Mutating a minibinder against 8-oxo-dGTP diphosphatase

The target is 8-oxo-dGTP diphosphatase from Bacillota.

Target sequence: MKTVEVVAAIIKKGNTFLCMQRGESPLSYISKKYEFPGGKVEPGEALHKALERELQEEMDVKITVLENQYFMSVNHTYPDFRILMHGYLLEVETFQFKLREHLHYVWQERESLLDLDWAPADVPLVMKLKEGA

Starting binder sequence: GKEREASEEEKKLVKKLVRELRKEVPELFDADDIIIKAFPTKKGQLYVVGSSSGENGYELYILKEGDTAQLVVVDSNNTVVLGKKVKLNQ

Predicted complex (target, then binder):
Amino acid sequence: MKTVEVVAAIIKKGNTFLCMQRGESPLSYISKKYEFPGGKVEPGEALHKALERELQEEMDVKITVLENQYFMSVNHTYPDFRILMHGYLLEVETFQFKLREHLHYVWQERESLLDLDWAPADVPLVMKLKEGA
Amino acid sequence: GKEREASEEEKKLVKKLVRELRKEVPELFDADDIIIKAFPTKKGQLYVVGSSSGENGYELYILKEGDTAQLVVVDSNNTVVLGKKVKLNQ
């Protein structure tokens, strides 16, 4: 089974977090589910640099990601592949982006994060955020 | 919802789950070395479980919804090392 390594941005604005809904997918387990924005790590690419690249490509966002903003890694097995996801916590005061491929987005309050229908691999990140102050 | 203390019934459930999980993750903290934070959710409860002594860096997240629970074990390097869904009435 193939493993895909990805990075994800947990973008925090005050007590809210940017959560993005995927569009329709033939993979039922992620179709229209919520996720944190991000993407695949390329060969030889440092994780924090991969996230900078993905945010620019996917959302037209220029932001510096520091290694010490690392939050949590998740190993998850989907029916067709394994995912190794590295989450980074990025605190912002303002955040302007382009919605390119995602169906919808919301700035969700910490207390209600688990009310969204999350892709399974993202759930552990949300659990940890719910605990945090 | 805001954090609250776990009830005695909830403590018993969490201890049982920790004992079962240690069969798969021997490095997890002992069931008698736990501290539990409980957070209500729309459909149930989230329990965040750590070592009461603070010497074991593992964390356990239990999202209980009805008679099922989603279990997530996180090691001391902030990596999920086990994720599974279980039925609680067995």

All structures and binding outcomes here are computer predictions, not measurements.

1. Problem: What do the binder mutations T41V and E59K predict for target engagement? Solution: Probably stronger engagement, and both are carried forward. Binder Val41 packs against target Leu114, which threonine only grazed. Binder Glu59 paired with target Lys128 but sat near the negative Glu131; Lys59 instead forms a salt bridge with Glu131, while binder Lys37 loses its own. Reduced repulsion and added packing may both help.

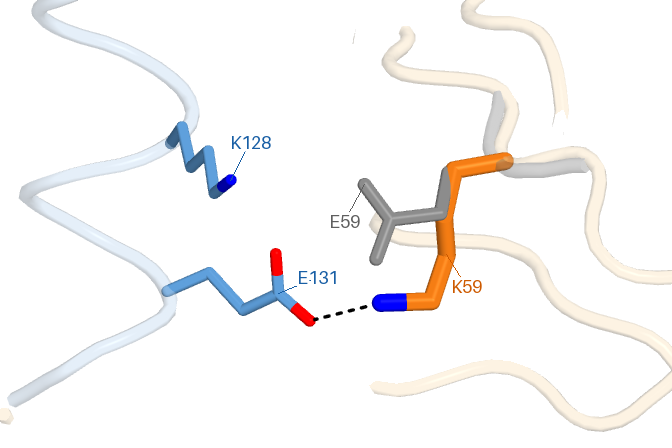
E59K with target Lys128 and Glu131; close-ups show the old side chain in gray, the new in orange and target residues in blue. Dashes in these pictures mark polar contacts in a single prediction; the text follows the consensus of the predictions, so the two can differ.

2. Problem: Would ordering Q70L with G83T give me a better binder than I have now? Solution: Yes, a better binder is predicted, and both mutations stay. On binder strand 4, Gln70 skimmed target Val123 and Met127, whereas Leu70 rests against Met127, plausibly a better hydrophobic match. Binder Thr83, on strand 5, adds a faint contact with target Asn75. Binder Leu63 loses target Leu114.

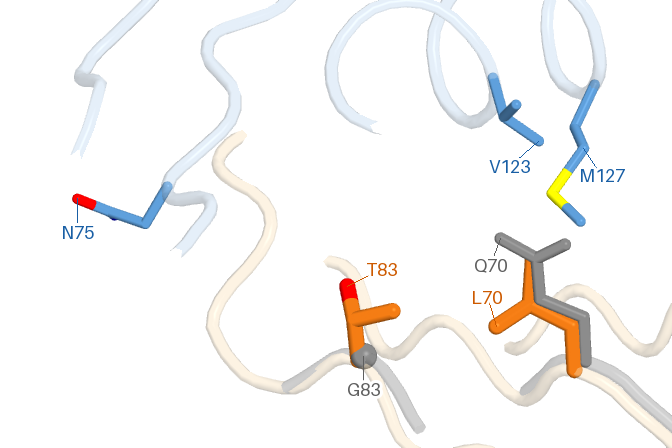
Q70L and G83T with target Asn75, Val123 and Met127.

3. Problem: Is the K37Q, V80Y mutant a stronger binder than the best design so far? Solution: No, it is predicted to be far weaker, with no reliable placement on the target. Binder Lys37 only brushed target Glu131, but binder Val80 hydrogen-bonded through its backbone to target Ser73 and Asn75 and nestled against Val74 and Pro124. Tyrosine may be too large there.

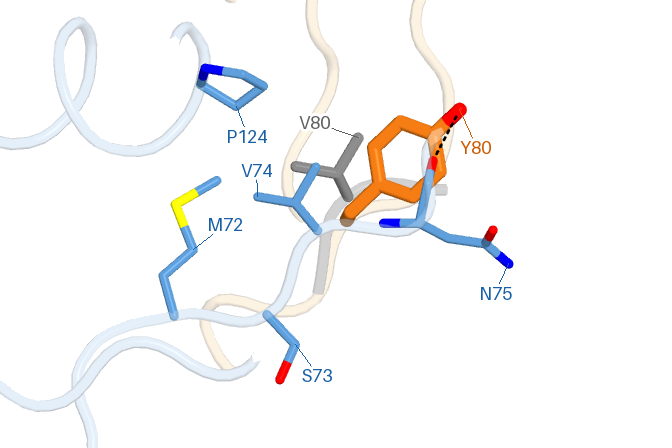
V80Y with target Ser73, Val74, Asn75 and Pro124.

4. Problem: How should F39E with V72F affect target engagement? Solution: Probably much weaker engagement. On binder strand 1, Phe39 lay against target Lys130 and Glu131; glutamate trades that packing for a salt bridge to Lys130. On strand 4, binder Phe72 adds target Val123 to valine's partners, Pro124 and Met127, but binder Leu70 loses Met127, which suggests crowding.

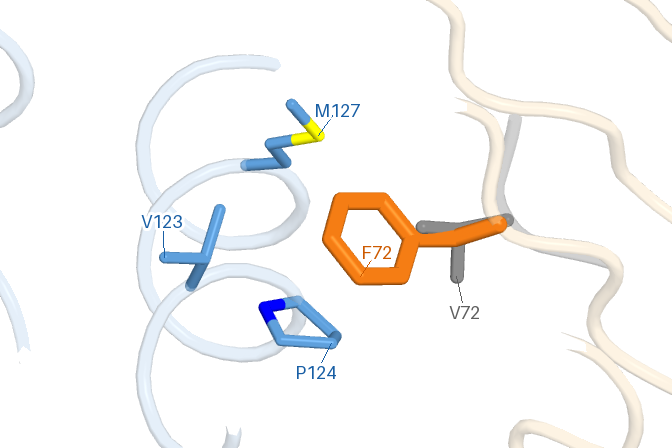
V72F with target Val123, Pro124 and Met127.

5. Problem: Would ordering K42V with Y61W give me a better binder? Solution: No, a far worse one is expected. On binder strand 3, Tyr61 packed against target Met127 and Lys128 and hydrogen-bonded to Glu131. Tryptophan also reaches target Met72 and Pro124 but gives up that bond. Binder Val42 still touches target Asp115, without lysine's complementary charge. These polar losses may outweigh the wider contact.

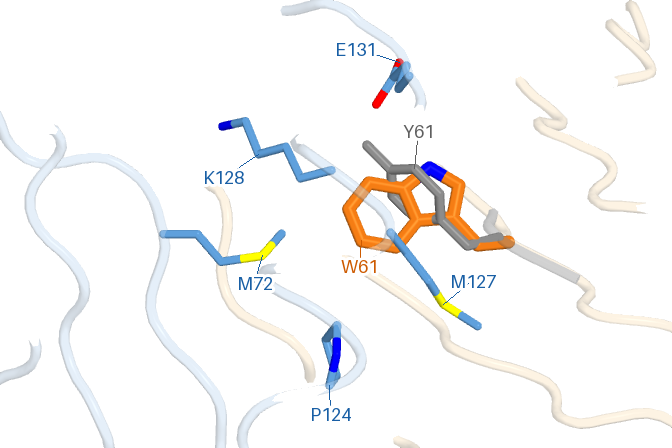
Y61W with target Met72, Pro124, Met127, Lys128 and Glu131.

6. Problem: Is the P40Y, V41F mutant stronger than the best design so far? Solution: No, it is modelled as far weaker. Binder Tyr40 loses proline's light touch on target Lys130, while binder Phe41 meets target Leu114 more fully than valine did. The contacts do not explain the drop.

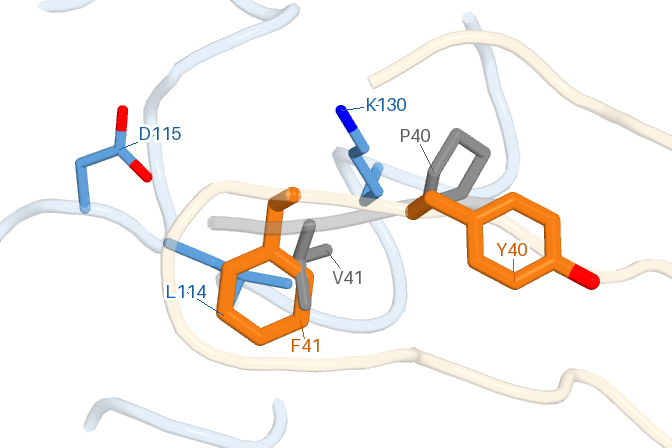
V41F and P40Y with target Leu114, Asp115 and Lys130.

7. Problem: What follows for target engagement from K42Y with L46A? Solution: Probably much weaker engagement. On binder strand 2, Leu46 pressed against target Met127 and Lys130; alanine scarcely reaches Leu114 and Met127. Binder Leu63 and Leu70 also leave Met127 for other partners, so the hydrophobic cluster may be disrupted. Binder Tyr42 stays against target Asp115 and adds a backbone hydrogen bond.

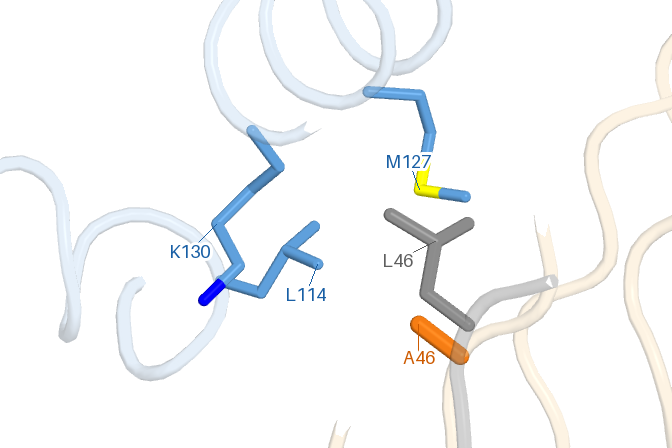
L46A with target Leu114, Met127 and Lys130.

8. Problem: Would ordering V48A with T79I give me a better binder? Solution: Yes, the prediction is better, and both are carried forward. Binder Ala48, on strand 2, keeps valine's contact with target Glu131, and binder loop residue Ile79 keeps threonine's with target Ser73. Binder Lys37 regains its salt bridge to Glu131, and binder Leu46 picks up target Leu114. Alanine may let the surfaces settle closer, though neither mutation is tested alone.

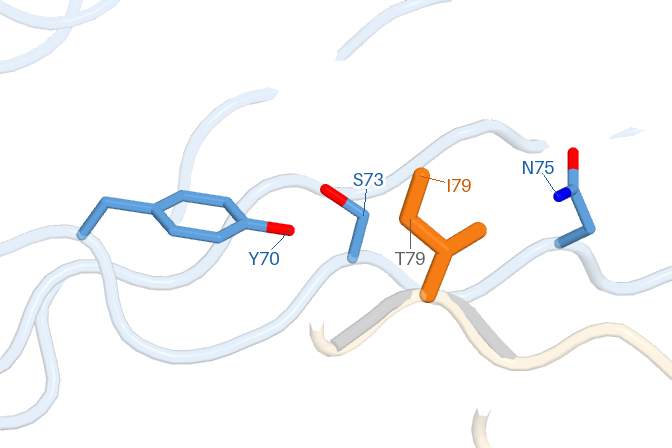
T79I with target Tyr70, Ser73 and Asn75.

9. Problem: Is the K42H, I79N mutant stronger than the best design so far? Solution: No, its computed binding is far weaker. Binder Lys42 lay against target Asp115 and bonded to it through the backbone; histidine hardly makes contact. Binder Asn79 likewise only grazes target Ser73, where isoleucine packed. Loosening these loop contacts is a plausible cause.

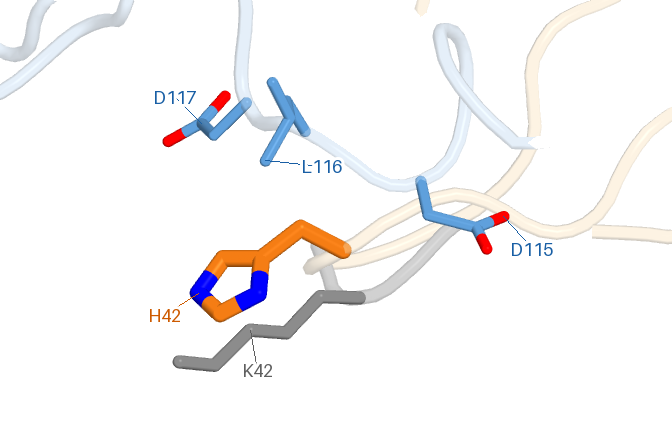
K42H with target Asp115, Leu116 and Asp117, the old binder laid onto the new pose.

10. Problem: What do V41N and Y61V predict for target engagement? Solution: Probably much weaker engagement, and no trustworthy complex emerges. Binder Val41 covered target Leu114, a poor partner for polar asparagine. Binder Tyr61 spanned target Met127, Lys128 and Glu131, and valine has neither its reach nor its hydroxyl. Either change could be responsible.

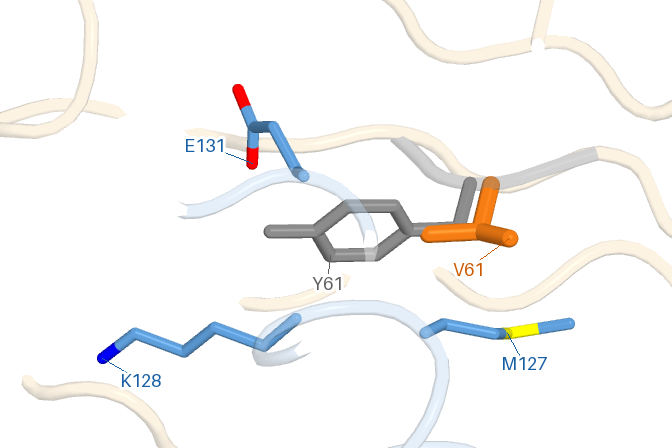
Y61V with target Met127, Lys128 and Glu131, the mutant laid onto the earlier design's pose.

11. Problem: Would ordering F39W with L63I give me a better binder? Solution: No, a worse one is predicted. Binder Trp39 keeps phenylalanine's contacts with target Lys130 and Glu131. On strand 3, binder Ile63 retains target Met127 and gains Leu114. However, binder Leu46 loses Leu114, and binder Gly1 loses its hydrogen bond to Lys130. The reshuffled packing may fit less well.

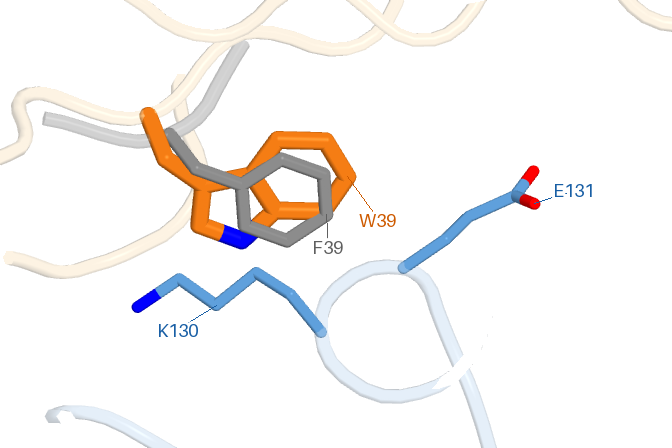
F39W with target Lys130 and Glu131.

12. Problem: Is the V72F, I79L mutant stronger than the best design so far? Solution: No, it is expected to be far weaker. Binder Leu79 touches target Ser73 as isoleucine did. Binder Phe72 again gains target Val123 while binder Leu70 loses target Met127, supporting the inference that the ring crowds its neighbor.

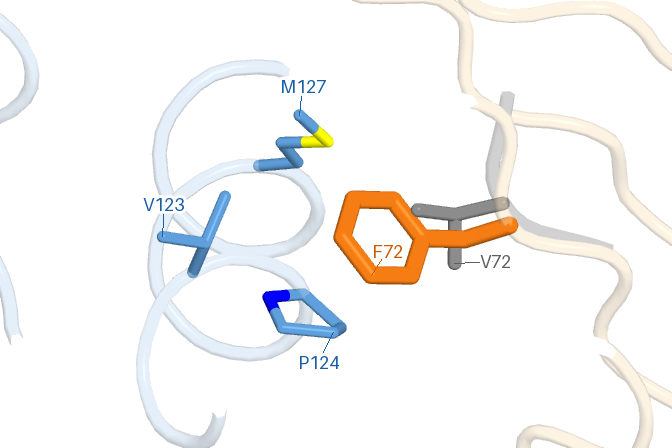
V72F with target Val123, Pro124 and Met127.

13. Problem: How should Y61V with N78V affect target engagement? Solution: Probably much weaker engagement, with the bound arrangement left uncertain. Binder Asn78 made backbone hydrogen bonds to target Tyr70 and Ser73, plus a side-chain bond to Lys128 that valine cannot form. Binder position 61 again loses its ring and hydroxyl, a likely contributor given mutant 10.

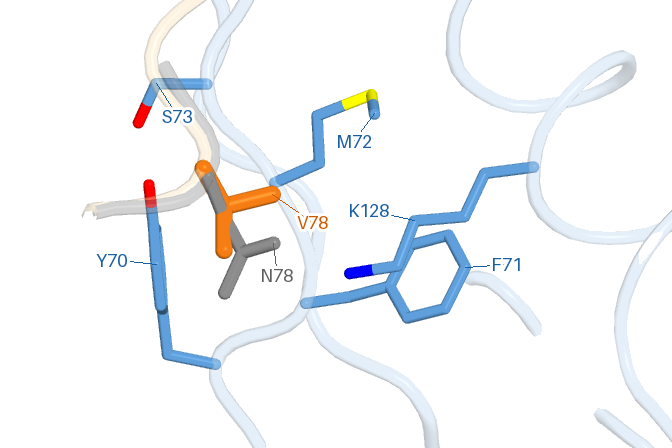
N78V with target Tyr70, Ser73 and Lys128, the mutant laid onto the earlier design's pose.

14. Problem: Would ordering F39W with E55K give me a better binder? Solution: No, a roughly equivalent one is predicted, so neither is kept. Binder Trp39 again preserves contact with target Lys130 and Glu131, and binder loop position 55 has no lasting contact with either charge. Binder Val41 and Leu63 lose target Leu114 and Met127, respectively. Tryptophan seems tolerated, casting suspicion on L63I in mutant 11.

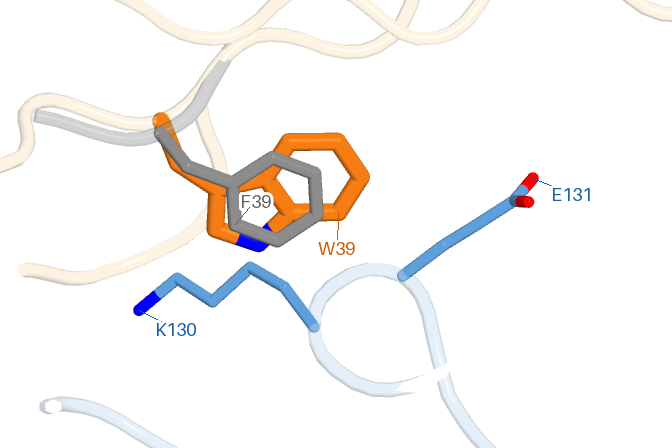
F39W with target Lys130 and Glu131.

15. Problem: Is the A48K, L70W mutant stronger than the best design so far? Solution: No, it is modelled as far weaker. Binder Lys48 exchanges alanine's packing on target Glu131 for hydrogen bonds to the Lys128 and Lys130 backbone. Binder Trp70 spreads beyond target Met127 to Pro120 and Val123. Binder Gly1, Lys37 and Val41 lose their target partners, so the added bulk may shift the binder.

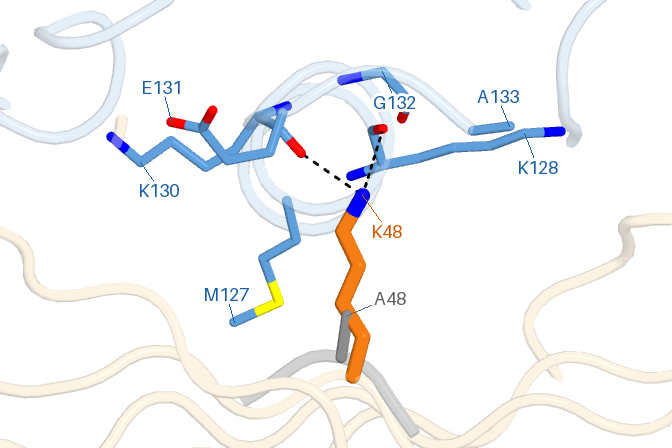
A48K with target Met127, Lys128, Lys130 and Glu131.

16. Problem: What follows for target engagement from L63I with N78Q? Solution: Probably weaker engagement. Binder Gln78 preserves asparagine's hydrogen bonds and adds packing against target Tyr70. Binder Ile63 again gains target Leu114 as binder Leu46 loses it. The repetition suggests that isoleucine's branching fits poorly, although it is never tested alone.

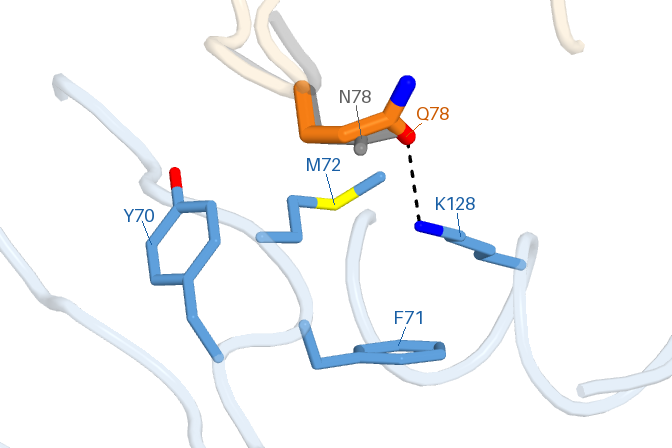
N78Q with target Tyr70, Phe71, Met72 and Lys128.

The best design overall is mutant 8, carrying T41V, V48A, E59K, Q70L, T79I and G83T. Its predicted binding is far better than the starting design's, and its interface is modelled with confidence.

Final binder sequence: GKEREASEEEKKLVKKLVRELRKEVPELFDADDIIIKAFPVKKGQLYAVGSSSGENGYKLYILKEGDTALLVVVDSNNIVVLTKKVKLNQ

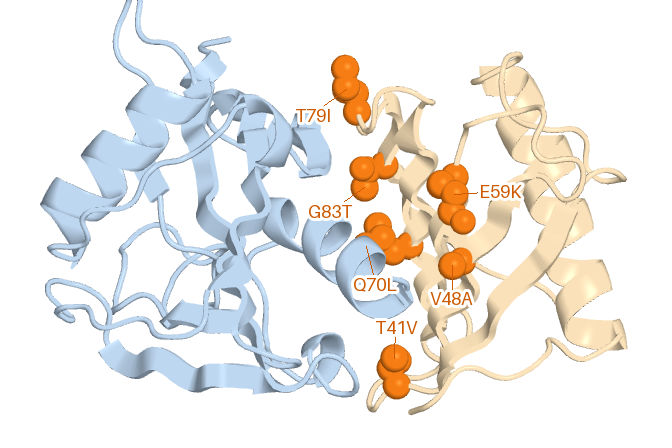
The whole final complex, with the target pale blue, the binder pale orange and side chains that differ from the start as orange spheres.

What does this target want from a binder? The predictions favor medium-sized hydrophobic side chains over the helical patch of target Leu114, Pro124 and Met127, supplied by binder Val41, Leu46, Leu63, Leu70 and Val72. Around target Glu131, they favor binder lysines at 37 and 59, an aromatic ring at 39, a small residue at 48, and Tyr61, which both packs and hydrogen-bonds. Binder Lys42 suits target Asp115. Along the target strand around Ser73, they favor backbone pairing by binder Asn78 and Val80, with packing from binder Val74, Ile79 and Val80.

Because the mutations come in pairs, lessons about single positions remain inferences. The predictions argue against bulky side chains at binder positions 41, 48, 70, 72 and 80, negative charge at 39 or 59, shrinking Leu46, and replacing Lys42, Tyr61 or Leu63. Above all, they disfavor a new contact that costs a neighboring residue its hold on the target.